Side-chain replacements in an antibody Fv against a bacterial Ohr peroxiredoxin

The target was a bacterial peroxiredoxin of the Ohr subfamily: MSDSLYTASVSVTHGRGGTARSDDGKLDVTLAPPAALGGDGAGTNPEQLFAAGFAACYLSALGAVARRARTKLPELSATSHVDLRRADDGGFELAVDIVVTVPADSVGQVRPLLAEAEKTCPYSRATRGNINVSIDVRGS

The starting Fv, with heavy (HC) and light (LC) chains each numbered sequentially, was: VH: EVQLVESGGGLVKPGGSLKLSCTASGFTLSEYAMSWVRQTPEKRLEWVAFIYRIGGSTYYPDTVKGRFTISRDNAENTLYLQMSSLKSEDTAIYYCARDWKKALKYWGLGTTLTVSS VL: DIQMTQSPSSLSASLGGRVTITCKASQDINGYLAWYQHKPGKGPRLLIHYADRLQPGIPSRFSGSGSGRDYSFSISNLEPEDVATYYCLQGFEDLSFGAGTKLELK

Here is the predicted structure of the unmutated complex.
């Protein structure tokens, strides 16, 4: 049986044109539609928040997988691209591309770990089989 | 309506080269990961090339690595497969396909490559 | 690379009957298994993704199941249009197809 380890609580007002604030104050942001969606871009948006969470979660999972495989990770970073799309049924859905950047000579070392990290990342598990999620590694 | 149309197949001698094309309509090709898949005369399906959406990294199985190159032309909405050092084992019907949730949902009708003396 | 072992290589069954095809992966593929129908002169048709999710427009007599390394695909109430070759595909790490199953009617 699983136990709850942590609960984050965030209050949101007025949707994409309001605020998002956590109970502990650690998340406290203004929300605004980006210019591409007709807004003034004066705040963050659900797609950026999802992208940040997913990239952070994925990198943490990658680190854990590497430790279990006794592989020393090179210096790395990740960019998460979250695309807001029209789904086949006419509704909206997300697609995610995560690009992990490593030194060019380390790509072969890291690439085999990507799929295993995807098995354990909570964001990957939450989206599994439901949306496009693509993870790549590239040399700098 | 999503459509993929392959072209450029033909008869080539061993050691030769050929470039296949796949023209997309109904979507912007550069916004999706794409694959080339071939069907051998033995009716096996084999993945032979993949290109990511973001940044365009490419991947190949060992059987074709170094001989095949996947690329795309965003202005022409066209995917390519450049094949060189062709072998008789490369004889197949070649399909382009669009990635969808770690499967391939949209496929073309295929173009045939025959590698023969 | 992940290898897919598909069984059987061919089947012959009667109209209205039921057939089952299996695919076994060389490692856990996290549910990323798709099933395709392929007829000559056409591109493969996606029937099922993520082991058991039927594509829109595919009749409910097609079904899939499985997890981990072991996956199954079934057709019930067989019709003449079901004559085809069927393939599994794993999409978890690179792409690998099963060897295919040719289905014929008696």
């Amino acid at each position: 049986m699983s136990d709850s380890l942590y609960t984050a609580s965030v209050s949101v007002t007025h949707g994409r044109g309001g605020t998002a604030r956590s109970d502990d104050g650690k998340l406290d942001v203004t929300l605004a539609p980006p210019a591409a969606l007709g807004g003034d871009g004066a705040g963050t948006n659900p797609e950026q928040l999802f992208a940040a969470g997913f990239a952070a979660c994925y990198l943490s999972a990658l680190g854990a997988v590497a430790r279990r495989a006794r592989t020393k990770l090179p210096e790395l970073s990740a960019t998460s691209h979250v695309d807001l799309r029209r789904a086949d049924d006419g509704g909206f859905e997300l697609a995610v591309d995560i690009v992990v950047t490593v030194p060019a000579d380390s790509v072969g070392q890291v690439r085999p770990l990507l799929a295993e990290a995807e098995k354990t990342c909570p964001y990957s598990r939450a989206t599994r089989g439901n949306i496009n999620v693509s993870i790549d590694v590239r040399g700098s | 309506e999503v459509q993929l149309v392959e072209s450029g197949g033909g008869l080539v001698k061993p050691g030769g080269s050929l470039k296949l094309s796949c023209t997309a309509s109904g979507f912007t090709l550069s916004e999706y990961a794409m694959s080339w898949v071939r069907q051998t005369p033995e009716k096996r399906l084999e993945w032979v090339a993949f290109i990511y959406r973001i940044g365009g990294s490419t991947y190949y199985p060992d059987t074709v690595k170094g001989r095949f190159t996947i690329s795309r032309d965003n202005a022409e909405n066209t995917l390519y497969l450049q094949m060189s050092s062709l072998k008789s084992e490369d004889t197949a019907i070649y399909y382009c396909a669009r990635d969808w949730k770690k499967a391939l949902k949209y496929w073309g009708l295929g173009t045939t490559l025959t590698v023969s003396s | 690379d992940i290898q897919m072992t598909q069984s059987p290589s061919s089947l012959s069954a009667s109209l209205g009957g039921r057939v089952t095809i299996t695919c076994k992966a060389s490692q856990d593929i996290n549910g990323y298994l798709a099933w395709y129908q392929h007829k000559p002169g056409k591109g493969p048709r996606l029937l099922i993704h993520y082991a058991d999710r039927l594509q829109p427009g595919i009749p409910s007599r097609f079904s899939g199941s499985g997890s981990g390394r072991d996956y199954s695909f079934s057709i019930s109430n067989l019709e003449p249009e079901d004559v085809a070759t069927y393939y599994c595909l794993q999409g978890f790490e690179d792409l690998s197809f099963g060897a295919g199953t040719k289905l014929e009617l008696k």

All structures and effects described here are computational, so a prediction, not an assay, decided each outcome.

The first variant, HC Ser57→Gln with LC Asn30→Gln, was predicted to be harmless. In CDR-H2, serine had hydrogen-bonded to target Asp136 and Arg138, whereas glutamine only rested against Arg138. In CDR-L1, the longer amide kept the contacts with target Lys119 and Arg128. The starting design remained the reference.

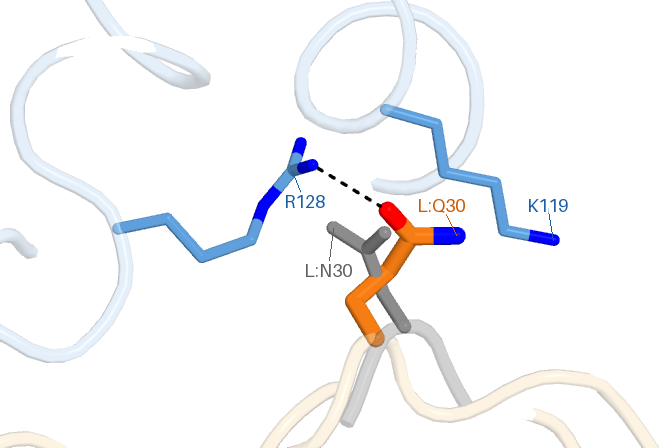
LC Asn30→Gln beside target Lys119 and Arg128, with the old side chain gray, the new one orange and target residues blue. Only one of the repeated predictions is pictured each time, with dashes for its possible hydrogen bonds; the description keeps to bonds found in a majority of the models.

HC Ala33→Asn, in CDR-H1, was predicted to stabilize the complex. Alanine had made no lasting contact, but asparagine reached a target strand and hydrogen-bonded to Ser134, which probably explained the gain. Elsewhere, LC Asp28 gained packing against target Lys119, and HC Ile54 lost contact with target Val99. This variant became the reference.

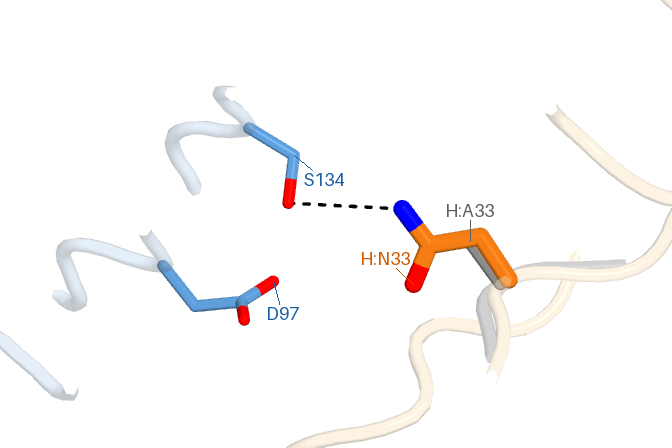
HC Ala33→Asn with target Asp97 and Ser134.

Combining HC Tyr52→Lys with LC Phe92→Arg was predicted to be very harmful. The CDR-H2 tyrosine had covered target Ser134, Ile135 and Asp136 and hydrogen-bonded to the Ile135 backbone. Lysine bonded to Ser134 and touched Asp136 but lost Ile135. In CDR-L3, arginine exchanged packing on target Ala115 and Lys119 for a salt bridge to Glu116. The new polar contacts apparently could not replace the aromatic surfaces, although neither replacement could be blamed alone.

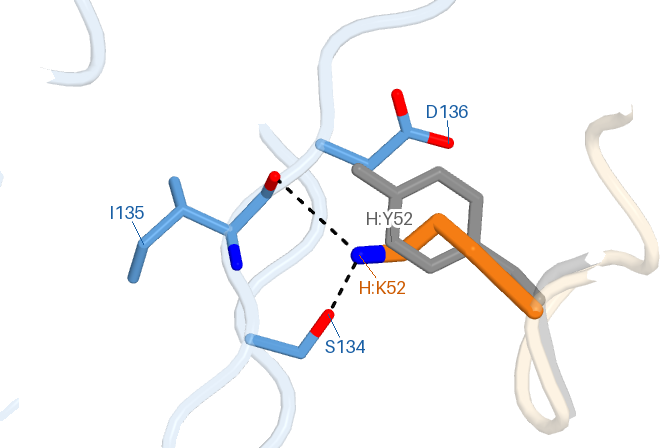
HC Tyr52→Lys with target Ser134, Ile135 and Asp136.

For LC Phe92→Tyr alone, the prediction was neutral. The ring stayed on target Ala115 and its hydroxyl bonded to Glu116, but both this residue and LC Asp28 lost packing on target Lys119. Gains and losses seemed to cancel, and the reference kept phenylalanine.

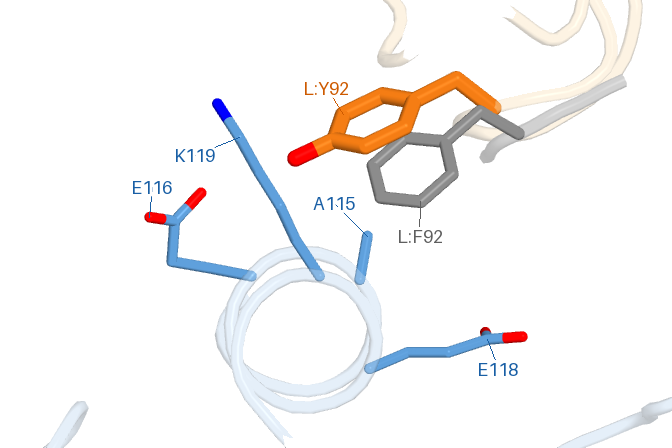
LC Phe92→Tyr with target Ala115, Glu116, Glu118 and Lys119.

HC Gly55→Asp was predicted to destabilize the complex severely, leaving no reliable binding arrangement. This CDR-H2 glycine had only grazed target Arg138. An acid might have paired with that arginine, but its loop also faced target Asp97 and Asp136. Charge repulsion was therefore possible, though no contacts were available to confirm it.

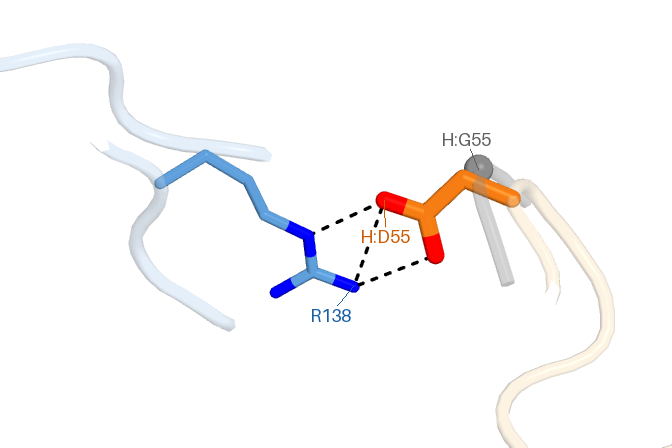
HC Gly55→Asp near target Arg138.

A strongly harmful effect was predicted for HC Asn33→Arg with LC Asp28→Met. Arginine lost the bond to target Ser134 and found no stable partner. In CDR-L1, aspartate had held target Lys119 through a salt bridge, a backbone hydrogen bond and packing, whereas uncharged methionine scarcely reached it. LC Asn30 also lost its bond to target Arg128. Either replacement could have driven the decline.

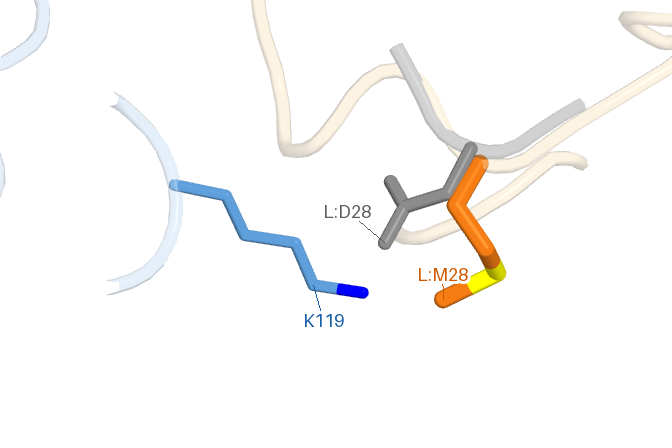
LC Asp28→Met beside target Lys119.

HC Trp100→His together with LC Phe92→Tyr was predicted to be harmless and was not retained. Tyrosine again bonded to target Glu116 at the expense of Lys119 packing. In CDR-H3, histidine only brushed target Asp88 and Asn132, as tryptophan had, suggesting that the larger ring contributed little to the interface.

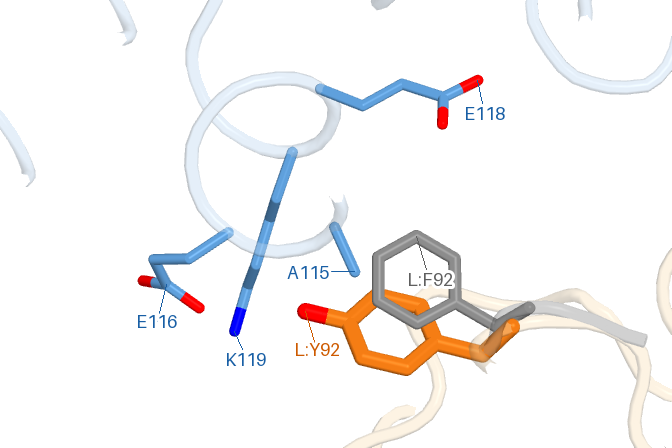
LC Phe92→Tyr with target Ala115, Glu116, Glu118 and Lys119.

The pair HC Arg53→Pro and LC Tyr32→Asp was predicted to be highly destabilizing, and the Fv could not be placed with confidence. The CDR-H2 arginine had formed a salt bridge with target Asp97, despite lying near Arg85. The CDR-L1 tyrosine had lain against target Arg128 and bonded to the Gly129 backbone. Proline has no charge and restricts the backbone, while aspartate lacks a ring, so both sites may have suffered.

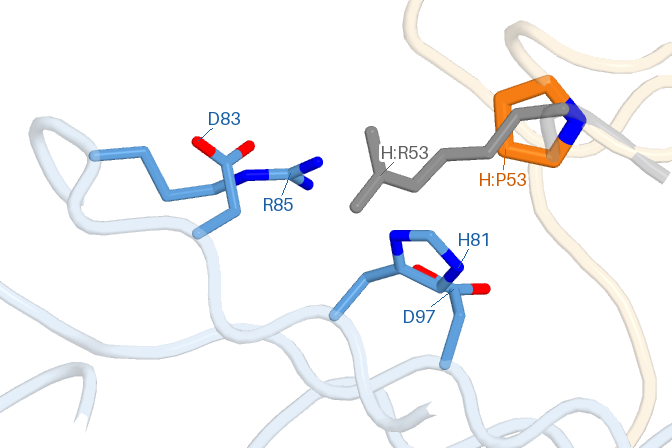
HC Arg53→Pro, laid onto the reference pose, with target His81, Asp83, Arg85 and Asp97.

HC Ile54→Leu with HC Tyr106→Arg was predicted to be harmful. Leucine preserved the packing on target His81 and Asp97. In CDR-H3, tyrosine had marginally contacted target Asp88, and arginine formed no steady pairing with it. HC Tyr32 lost its packing on target Arg85, and LC Asp28 its backbone bond to target Lys119, but the contacts at the replaced positions did not explain the result.

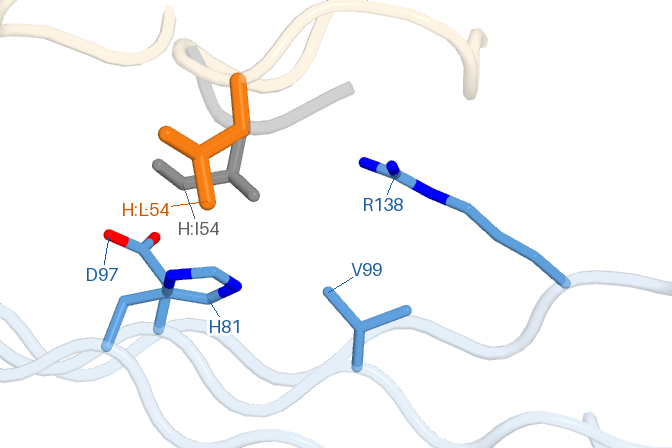
HC Ile54→Leu with target His81, Asp97, Val99 and Arg138.

With HC Arg53→Met and HC Lys102→Ser, the complex was predicted to be greatly destabilized, with no dependable pose. The arginine had paired with target Asp97, while the CDR-H3 lysine had paired with target Glu118 and bonded to the Val133 backbone. Neither new side chain could form a salt bridge. Charge complementarity probably mattered, although the two losses were not separated.

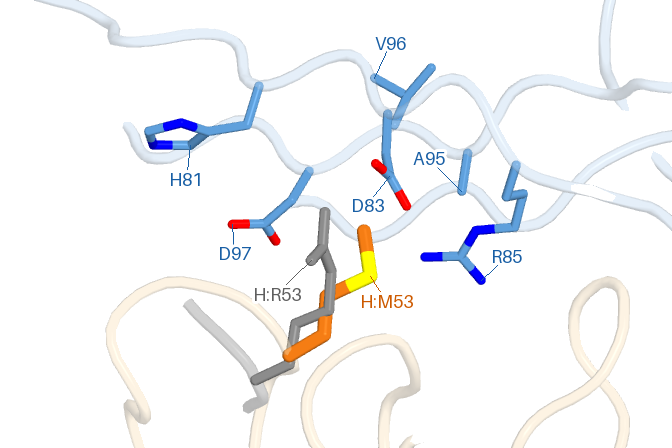
HC Arg53→Met with target residues including His81, Asp83, Arg85 and Asp97.

HC Tyr59→Leu combined with HC Lys102→Arg was predicted to be helpful. In CDR-H2, leucine gave up the tyrosine's hydrogen bonds and packing with target Arg111 and Asp136, keeping only slight contact with Arg111. Arginine preserved the Glu118 salt bridge and the Val133 backbone bond. Its broad guanidinium group may have suited these partners better, but the contacts did not account for the gain. Both replacements entered the reference.

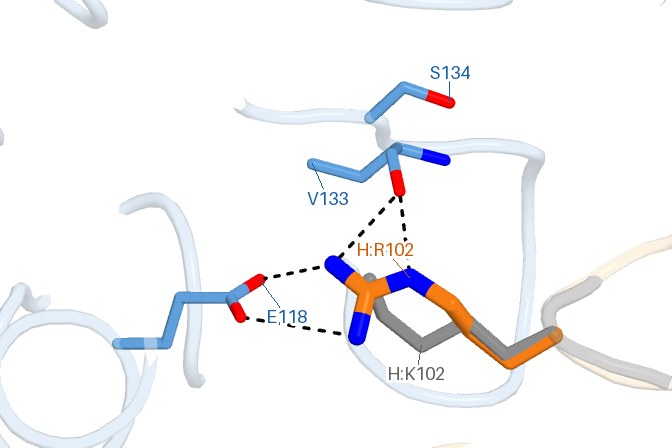
HC Lys102→Arg with target Glu118, Val133 and Ser134.

Destabilization was predicted for HC Glu31→Ala with LC Phe92→Gly. The CDR-H1 residue bonded to target Arg85 through its backbone, so alanine kept that contact. Glycine, however, abandoned target Lys119 and hardly met Ala115. LC Asn30 and LC Tyr50 also lost bonds to target Arg128, as did LC His49 to target Gly129. The missing ring was the likelier cause, though it was not tested alone.

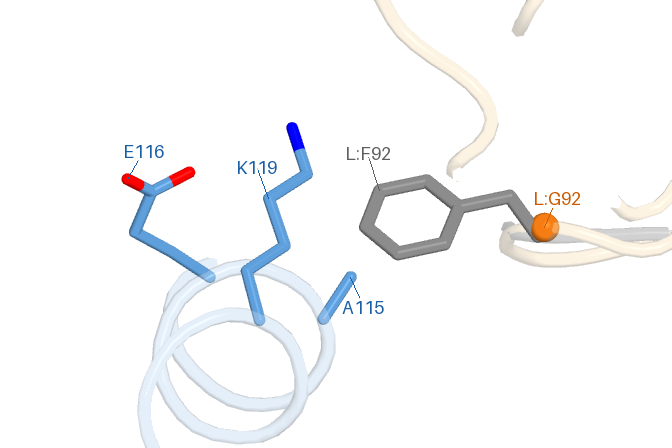
LC Phe92→Gly with target Ala115, Glu116 and Lys119.

HC Ala103→Ser was predicted to have essentially no effect. Neither side chain made steady contact with the target from this CDR-H3 position, so the added hydroxyl apparently had nothing to engage. The reference was unchanged.

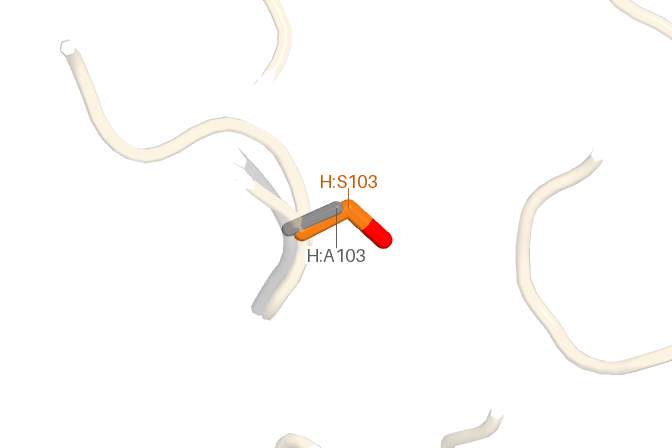
HC Ala103→Ser, with no target residue close enough to be drawn.

LC Gly31→Val with LC Tyr50→Val was predicted to stabilize the complex. The CDR-L1 glycine had lacked a regular contact, whereas valine packed against target Arg128. In CDR-L2, the other valine stayed on target Gly129 but lost the tyrosine's packing and hydrogen bond with Arg128. The two compact side chains may have fitted this target loop better together, with one taking over packing from the other. The pair was carried into the reference.

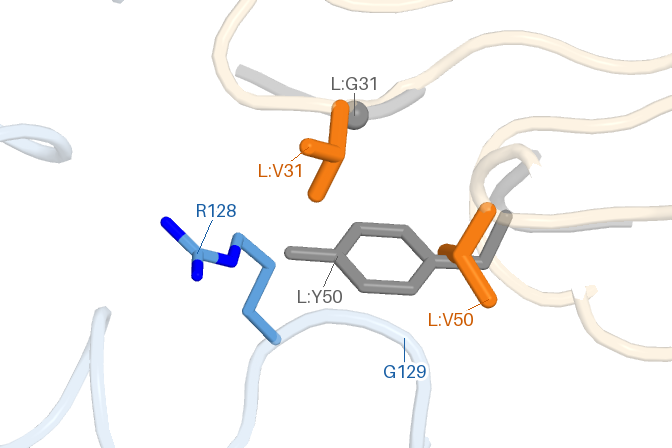
LC Tyr50→Val and LC Gly31→Val with target Arg128 and Gly129.

HC Gly55→Leu with LC Phe92→Tyr was predicted to be harmless. Leucine packed on target Arg138, while tyrosine kept the Ala115 and Lys119 contacts and bonded to Glu116. These additions brought no clear benefit, and the reference stood. Tolerance of leucine suggested that the earlier aspartate at HC position 55 had been unsuitable for its chemistry rather than its size.

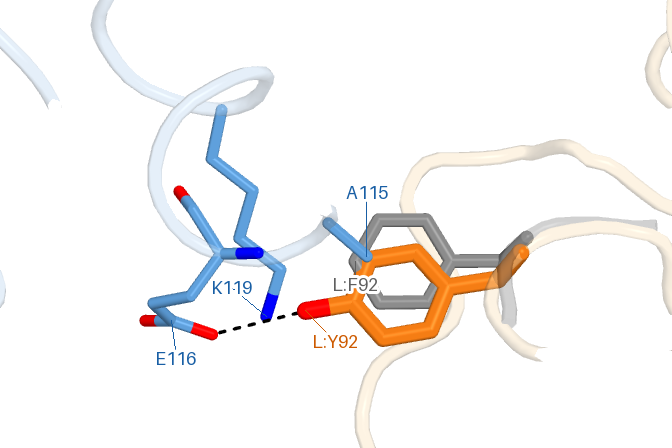
LC Phe92→Tyr with target Ala115, Glu116 and Lys119.

The best design thus carried HC Ala33→Asn, HC Tyr59→Leu, HC Lys102→Arg, LC Gly31→Val and LC Tyr50→Val. It was predicted to form a much more stable complex than the starting Fv, with a confidently modelled interface.

Its sequence was: VH: EVQLVESGGGLVKPGGSLKLSCTASGFTLSEYNMSWVRQTPEKRLEWVAFIYRIGGSTLYPDTVKGRFTISRDNAENTLYLQMSSLKSEDTAIYYCARDWKRALKYWGLGTTLTVSS VL: DIQMTQSPSSLSASLGGRVTITCKASQDINVYLAWYQHKPGKGPRLLIHVADRLQPGIPSRFSGSGSGRDYSFSISNLEPEDVATYYCLQGFEDLSFGAGTKLELK

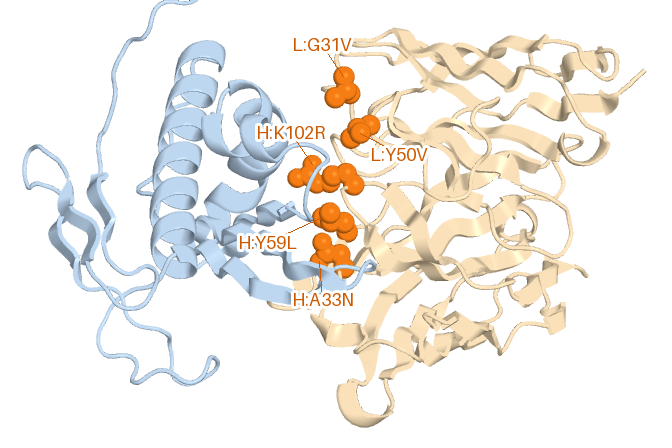
The final complex, with the target pale blue, the Fv pale orange and side chains differing from the start as orange spheres.

Overall, the predictions favored positive side chains facing the target's acids: HC Arg53 at Asp83 and Asp97, HC Arg102 at Glu118, and HC Lys105, which was never varied, at Asp88. Along the target strand from Ser134 to Asp136, they favored a small hydrogen-bonding amide at HC position 33 beside the ring of HC Tyr52. On the target helix, Ala115 and Lys119 were best matched by phenylalanine or tyrosine at LC position 92, with LC Asp28 beside the lysine. The target loop at Arg128 and Gly129 suited compact hydrophobic residues at LC positions 31 and 50, alongside LC Tyr32.

The predictions argued against aspartate at HC position 55 and, on evidence from paired replacements, against arginine at HC position 33 or removing those charges and aromatic rings. Extra contacts were not enough by themselves, since new ones with target Glu116 and Arg138 brought no predicted gain.